# Binding the Nitrososphaerota restriction endonuclease type IV Mrr domain-containing protein

Target sequence: MDSSISIPDEHKGLVRKLMEHFESMGLIVTCACSGYVDCEKVKIFEPDVRARDVNQELDYIGEAKTCGNINNQYTKQQFQEFANKVMTSGKSIGKDVPFYIIISKGCESELHQVLIELGLENRKNIHII

Starting antibody Fv, numbered sequentially along each chain: VH: QVQLLESGAELARPGASVKLSCKASGYTFTDRYMQWVRQRPGQGLEWIGAIYPYDGSTRYSQKFKGKATLTADTSSSTASMQLSSLASEDSAVYYCARSGDSLDYWGQGTSVTVSS VL: DIQMTQSPSSLSASLGGKVTITCKANQDTIRLTAWYQHKPGKGPRLLIYYASYLKSGISSRFSGSGSGRDYSFSISNLEPEDAATYYCLQHYRRLVTFGGGTKLEIK

Predicted structure:
Amino acid sequence: MDSSISIPDEHKGLVRKLMEHFESMGLIVTCACSGYVDCEKVKIFEPDVRARDVNQELDYIGEAKTCGNINNQYTKQQFQEFANKVMTSGKSIGKDVPFYIIISKGCESELHQVLIELGLENRKNIHII
Amino acid sequence: QVQLLESGAELARPGASVKLSCKASGYTFTDRYMQWVRQRPGQGLEWIGAIYPYDGSTRYSQKFKGKATLTADTSSSTASMQLSSLASEDSAVYYCARSGDSLDYWGQGTSVTVSS
Amino acid sequence: DIQMTQSPSSLSASLGGKVTITCKANQDTIRLTAWYQHKPGKGPRLLIYYASYLKSGISSRFSGSGSGRDYSFSISNLEPEDAATYYCLQHYRRLVTFGGGTKLEIK
């Protein structure tokens, strides 16, 4: 078994992929947990990445989870709050904030089960990448 | 429309304390950090600190630790800053500013004058 | 700690001219540079955010650019009301740092 990849390094890799995904969409990445600029919270939860569509004044939230960190009470509360965030000002007032989730390969079924448990499986603002 | 209304001018003696307030309207007060900035006469802008009104968590510039104390009252949508042990160098105009796309809305400023 | 070097500290320019002000950080940022105009007796006014985005309602005579550590801000077709002090702002690990300011005089 190769032990060269630790959970913190795996999580950093997922965060980087998430940042790159937002950049490929033409968004401005405004913060990242592994970067030098910490993200503003949603209630008590700090997103792993935030990005912004400046022209629409629409915020984007991203979260990276390794497989061992998907099915727990903290993650469930976090996903509920991120999924239910709504724009409160600007051109996009009232729109759901797009919520992007990236996970380690091999735990897709676990993620889907957590989203089903939370009642989030049909939410249009949730994007799994 | 976002507005930040700061409290009136303060005159204080050395060693006293004052409390400045900043009442927010036109947005959800608990969603955004509130920043505090001062400008001494003839000087540039200095960042003091920030508060997240939802949970009351704060950050301070090292220079202002022990000098400034930030609080927020969510029921009145008011952020406050207490300045303690006032000295002549604390004479300045003090601003509150909301975080958004940068510090996008500012109060009008509160003048604090410390004189013997 | 992030340190900001704003240059020049003051300048004088003619109506209709163009000026450029720079702000250099001692560490990379992710383009969270903003530029503010400050006149006596008023609160600062946001002009440019995220290095290059013009705030709604602000004249297109103002512009900004840069990345990494190096950011610049320009005013074209100078008007009398542009006389003010201008500041850059950077964020780093939830700390906010202003540049030292640039006092612009219109002659």

All structures and binding outcomes described here are computed predictions, not measurements.

## Light-chain CDR3 and the target loop around Tyr36

The first mutant has phenylalanine in place of light-chain Tyr92, which rests against target Tyr36. The modelled interface improves, and this mutant becomes the template, the design on which further swaps are made. Phe92 keeps the contact, light-chain Asp28 now reaches Tyr36 too, and light-chain Arg93 gains a salt bridge to target Asp38. Removing the hydroxyl may let the neighbouring loops settle more closely.

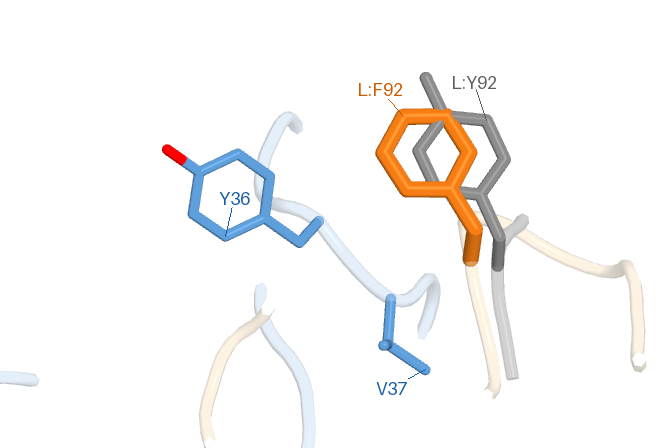
Phenylalanine (orange) in place of light-chain Tyr92 (gray), with target Tyr36 and Val37 in blue. Throughout, dashed lines are the polar contacts of just the one model drawn; only those that persist from model to model count as bonds in the text.

Next comes serine in place of light-chain Arg93, which pairs with target Asp38 and hydrogen-bonds to the target backbone at Gly35, Tyr36 and Asp38. The modelled interface deteriorates, so arginine stays. Ser93 touches target Glu40 instead, and several nearby contacts shift or disappear. Short and uncharged, serine probably cannot hold this loop as arginine does.

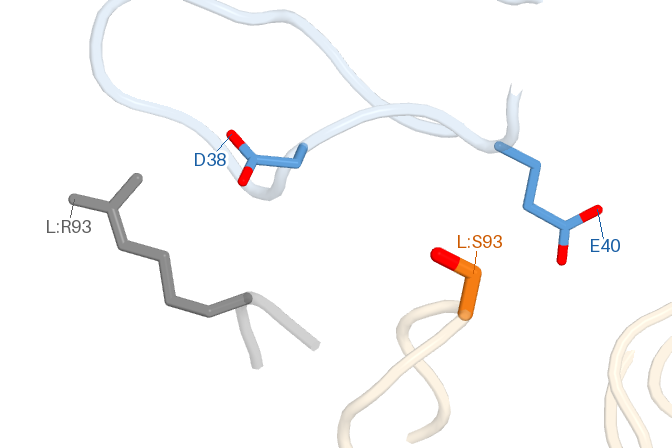
Serine in place of light-chain Arg93 near target Asp38 and Glu40, with the template laid onto the new pose.

## Heavy-chain loops and the target's basic residues

Heavy-chain Asp101 lies against target Arg52, a strand residue, and forms a salt bridge with it. With proline in place of Asp101, the modelled interface deteriorates sharply, and the swap is dropped. The antibody can no longer be placed reliably on the target. Proline removes the charge and constrains the CDR3 backbone, and either could be responsible.

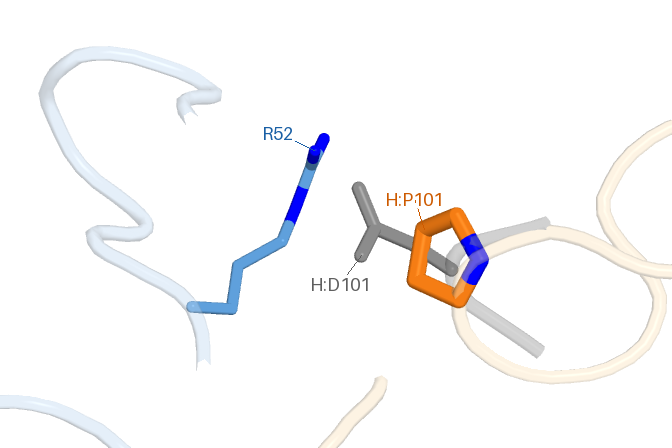
Proline in place of heavy-chain Asp101, laid onto the template's pose beside target Arg52.

Three swaps arrive together: tryptophan in place of heavy-chain Tyr52, aspartate in place of heavy-chain Ser57, and histidine in place of light-chain Arg31. Tyr52 lies against target Lys41 and Lys43 and hydrogen-bonds to the Lys43 backbone, while Ser57 only grazes Lys41 and Arg31 brushes target Ile28. The modelled interface improves, and all three enter the template. Trp52 keeps the Lys41 contact and the backbone bond, Asp57 forms a salt bridge to Lys41, and His31 has no lasting partner. Giving Lys41 another carboxylate, alongside heavy-chain Asp55, is a plausible benefit, but no single swap can be credited.

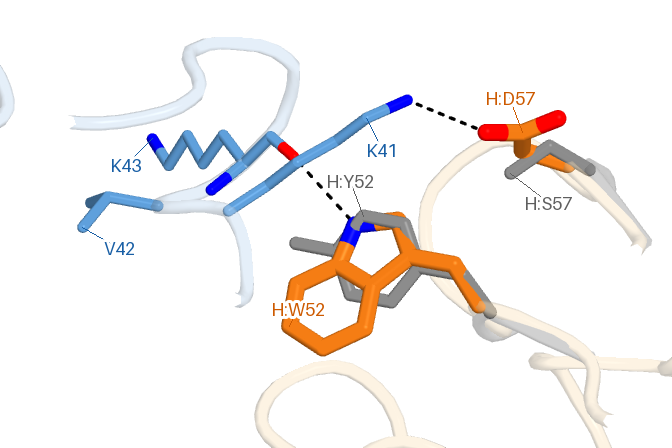
Tryptophan and aspartate in place of heavy-chain Tyr52 and Ser57, with target Lys41, Val42 and Lys43.

## Aromatic side chains across the interface

The next mutant puts methionine in place of light-chain Tyr53, a CDR2 residue that covers target Ile28 and Val54. Here the modelled interface deteriorates, and the template keeps tyrosine. Methionine reaches Val54 alone, suggesting that a flexible chain covers this hydrophobic patch less well than a broad ring.

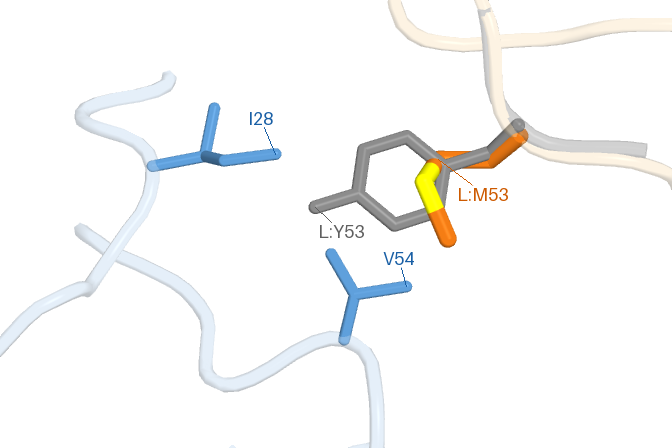
Methionine in place of light-chain Tyr53, with target Ile28 and Val54.

In heavy-chain CDR1, Tyr33 leans on target Glu40. Alanine in place of Tyr33 leaves the modelled interface about the same and is not adopted. Alanine scarcely reaches Glu40, but heavy-chain Ser99 gains a hydrogen bond to that residue, which may offset the lost packing.

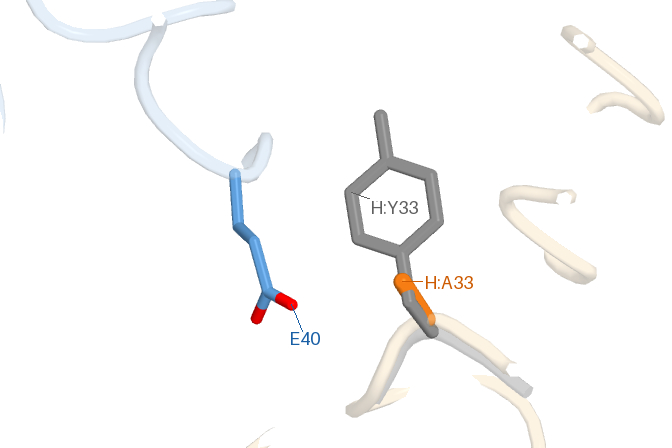
Alanine in place of heavy-chain Tyr33, with target Glu40.

Isoleucine is then tried in place of light-chain Phe92, which in the current template only skims target Tyr36. The modelled interface holds roughly steady, and Phe92 remains. Isoleucine makes a similarly faint contact with target Val37. In this setting, a nonpolar side chain seems to serve with or without a ring.

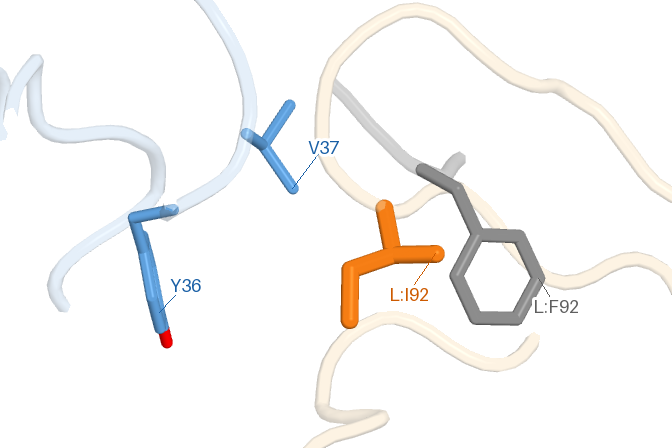
Isoleucine in place of light-chain Phe92, with target Tyr36 and Val37.

Light-chain Tyr50, in CDR2, spans target Ile28, Thr30 and Val54. With glycine in place of Tyr50, the modelled interface deteriorates severely, and the template is unchanged. No dependable binding arrangement emerges. Deleting the side chain probably leaves a gap over this largely nonpolar surface and may also loosen the loop.

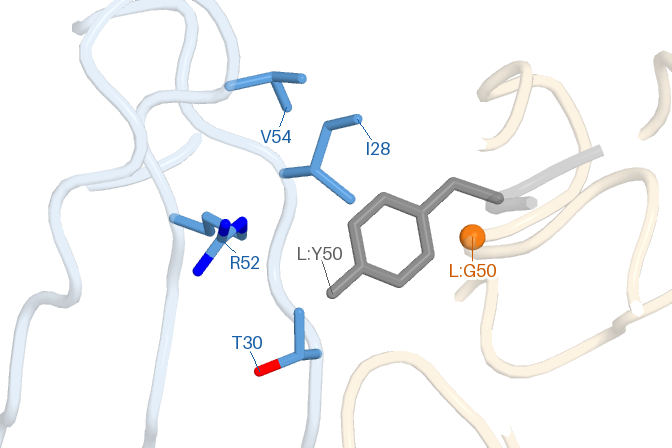
Glycine in place of light-chain Tyr50, with target Ile28, Thr30, Arg52 and Val54.

## Light-chain CDR1 and the heavy-chain loops

Lysine now goes in place of light-chain Thr29, which has only a glancing contact with target Tyr36. Little changes in the modelled interface, so threonine is retained. Lys29 finds no steady partner, as might be expected at the rim of the site.

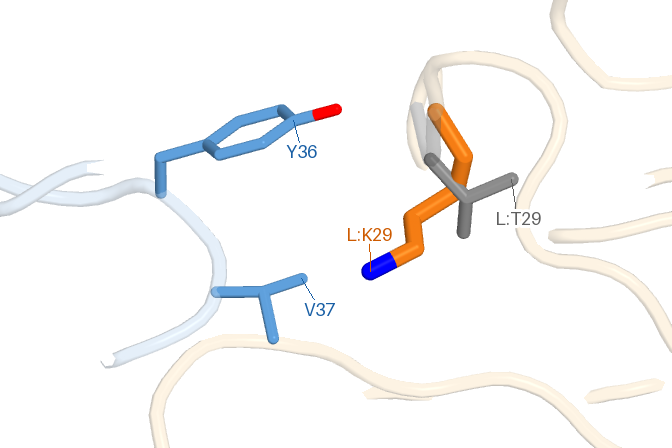
Lysine in place of light-chain Thr29, with target Tyr36 and Val37.

Another mutant combines tyrosine in place of heavy-chain Trp52 with isoleucine in place of light-chain Thr29. Trp52 sits against target Lys41 and bonds to the Lys43 backbone, while Thr29 grazes target Tyr36. The modelled interface deteriorates, and neither swap is kept. Tyr52 still touches Lys41 and hydrogen-bonds to the backbone of both lysines, and Ile29 makes no stable contact, so the contacts do not explain the decline. Since position 29 tolerates lysine, losing the larger ring is a reasonable suspect, though isoleucine may carry its own cost.

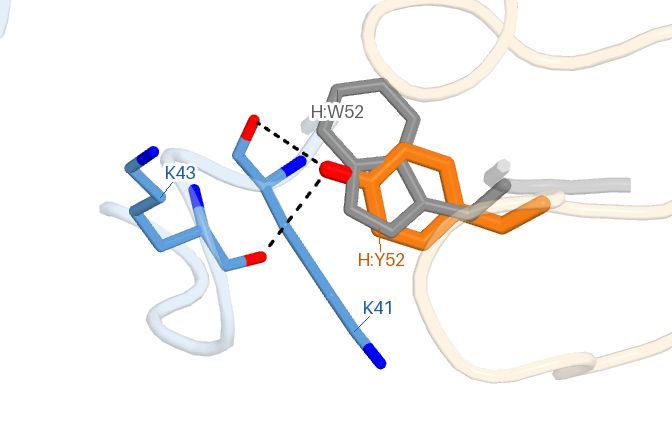
Tyrosine in place of heavy-chain Trp52, with target Lys41 and Lys43.

The following mutant has phenylalanine in place of heavy-chain Arg32, valine in place of heavy-chain Asp101, and isoleucine in place of light-chain Thr29. Arg32 and Thr29 lightly brush target Ser89 and Tyr36 respectively, and Asp101 pairs with target Arg52. The modelled interface deteriorates greatly, and all three are discarded. The antibody's placement is too uncertain to assign new contacts. Loss of the Arg52 salt bridge would fit the earlier proline result, although the other swaps may contribute.

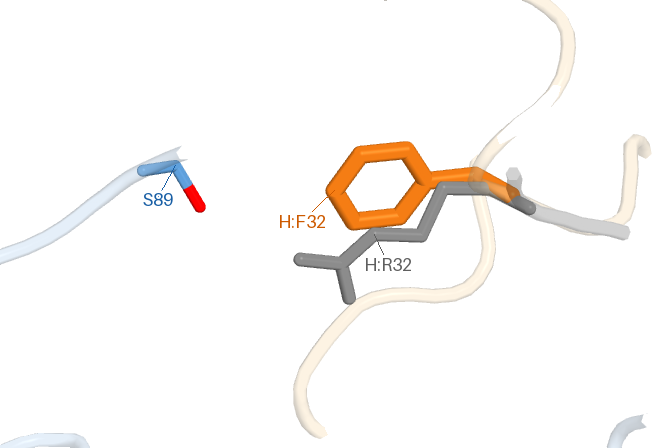
Phenylalanine in place of heavy-chain Arg32, laid onto the template's pose near target Ser89.

## Charge pairs at target Asp38 and Arg52

Two light-chain swaps follow: lysine in place of Ser52, which has no regular target contact, and serine in place of Arg94. Arg94 forms salt bridges with target Asp38 and Glu46 and lies near the positive charge of target Lys41. The modelled interface improves, making this the template. Lys52 also has no steady partner, Ser94 makes a backbone hydrogen bond to Asp38, and heavy-chain Arg59 gains a salt bridge to that aspartate. Repulsion from Lys41 may be relieved while Asp38 stays paired, but the two swaps are not tested separately.

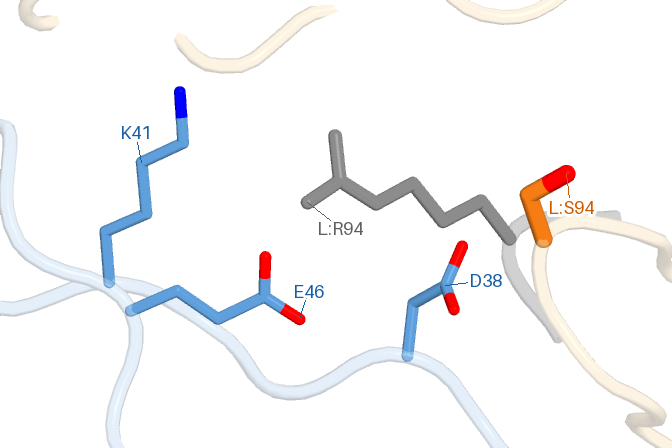
Serine in place of light-chain Arg94, with target Asp38, Lys41 and Glu46.

Glutamate in place of heavy-chain Asp101 lengthens the partner of target Arg52 by one methylene group. The modelled interface deteriorates, and aspartate stays. Glu101 preserves both the packing and the salt bridge, but light-chain Ser94 loses its bond to target Asp38. The extra length may nudge the whole antibody, implying that reach matters here as well as charge.

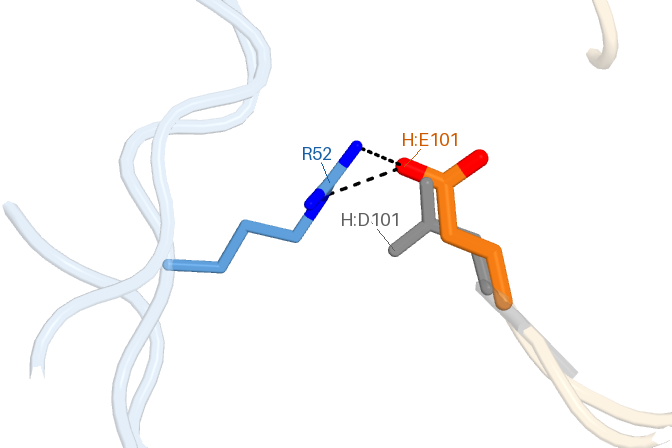
Glutamate in place of heavy-chain Asp101, with target Arg52.

In light-chain CDR3, arginine now goes in place of Ser94 and proline in place of Leu95. Ser94 has its backbone bond to target Asp38, whereas Leu95 has no consistent contact. The modelled interface improves, and both swaps are carried forward. Arg94 forms a salt bridge with Asp38, while Pro95 has no steady partner. Light-chain Leu32 and Phe92 settle against target Tyr36, and Phe92 bonds backbone to backbone with target Val37. Some packing is lost at light-chain Ile30 and Leu32 and at heavy-chain Asp101. Proline may shape the loop so that arginine fits better than before, which would reconcile this result with the earlier gain when Arg94 is removed.

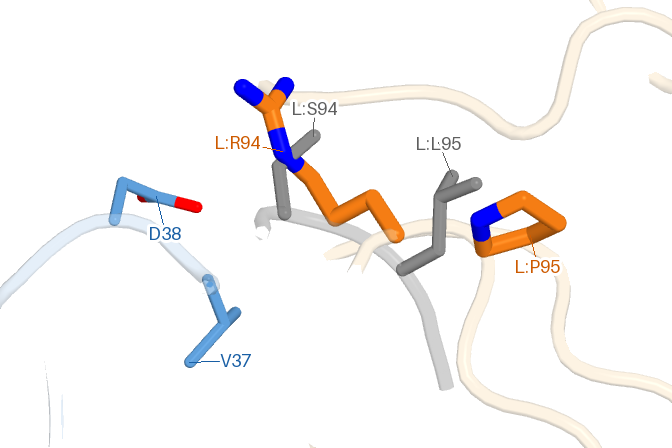
Arginine and proline in place of light-chain Ser94 and Leu95 near target Val37 and Asp38, with the previous template laid onto the new pose.

## Light-chain contacts with target Thr30 and Gly35

This mutant carries asparagine in place of light-chain Tyr50 and histidine in place of light-chain Arg93. Tyr50 covers target Ile28, Thr30 and Val54, and Arg93 rests on target Gly35 and hydrogen-bonds to its backbone. The modelled interface deteriorates steeply, so the template stands. Asn50 touches only Ile28, and His93 lies against target Tyr36. Light-chain Leu32 loses Tyr36, and heavy-chain Tyr33 loses a backbone hydrogen bond to target Glu40. Both swaps probably contribute, since smaller residues at either position also fare worse on their own.

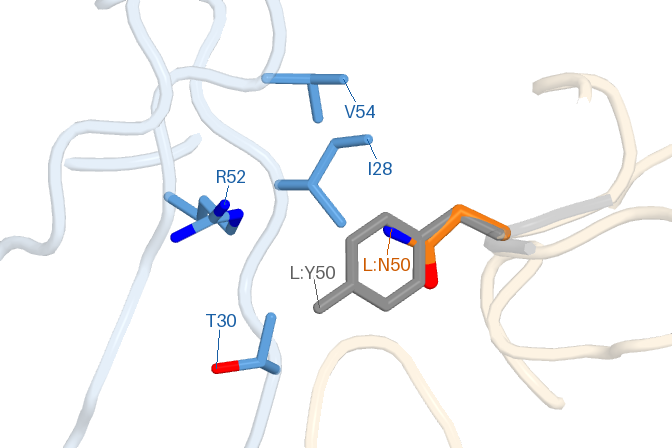
Asparagine in place of light-chain Tyr50, with target Ile28, Thr30, Arg52 and Val54.

## The interface as a whole

The best design overall is: VH: QVQLLESGAELARPGASVKLSCKASGYTFTDRYMQWVRQRPGQGLEWIGAIWPYDGDTRYSQKFKGKATLTADTSSSTASMQLSSLASEDSAVYYCARSGDSLDYWGQGTSVTVSS VL: DIQMTQSPSSLSASLGGKVTITCKANQDTIHLTAWYQHKPGKGPRLLIYYAKYLKSGISSRFSGSGSGRDYSFSISNLEPEDAATYYCLQHFRRPVTFGGGTKLEIK

It differs from the start by heavy-chain Trp52 and Asp57 and light-chain His31, Lys52, Phe92 and Pro95. Its modelled interface is greatly improved and is predicted with confidence.

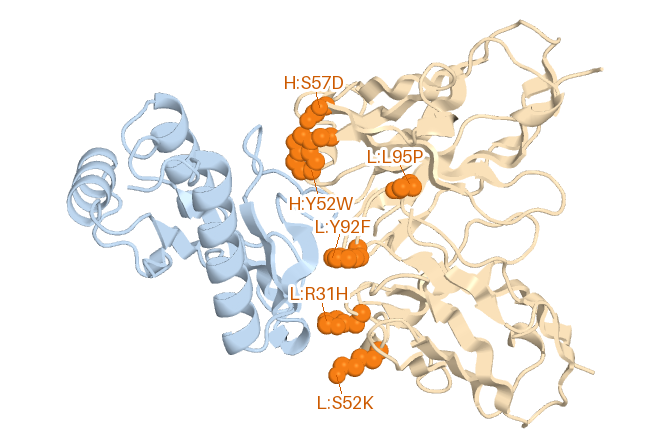
The final complex, with the target pale blue, the antibody pale orange and side chains changed from the start as orange spheres.

On the heavy chain, the predictions favor complementary charges: Asp101 for target Arg52, Asp55 and Asp57 for target Lys41, Asp31 for target Lys85, and Arg59 for target Asp38 and Glu46. Heavy-chain Trp52 and Tyr54 add aromatic packing along the target loop from Glu40 to Ile44.

On the light chain, they favor tyrosines at 49, 50 and 53 over the target patch of Ile28, Thr30 and Val54. The target loop from Gly35 to Asp38 is best met by a nonpolar light-chain residue 92, then Arg93, then Arg94 together with Pro95. Light-chain position 29 tolerates lysine, and heavy-chain position 33 tolerates alanine.

The predictions disfavor shrinking light-chain Tyr50 or Arg93, removing the ring of light-chain Tyr53, and replacing heavy-chain Asp101, even with a longer residue of the same charge.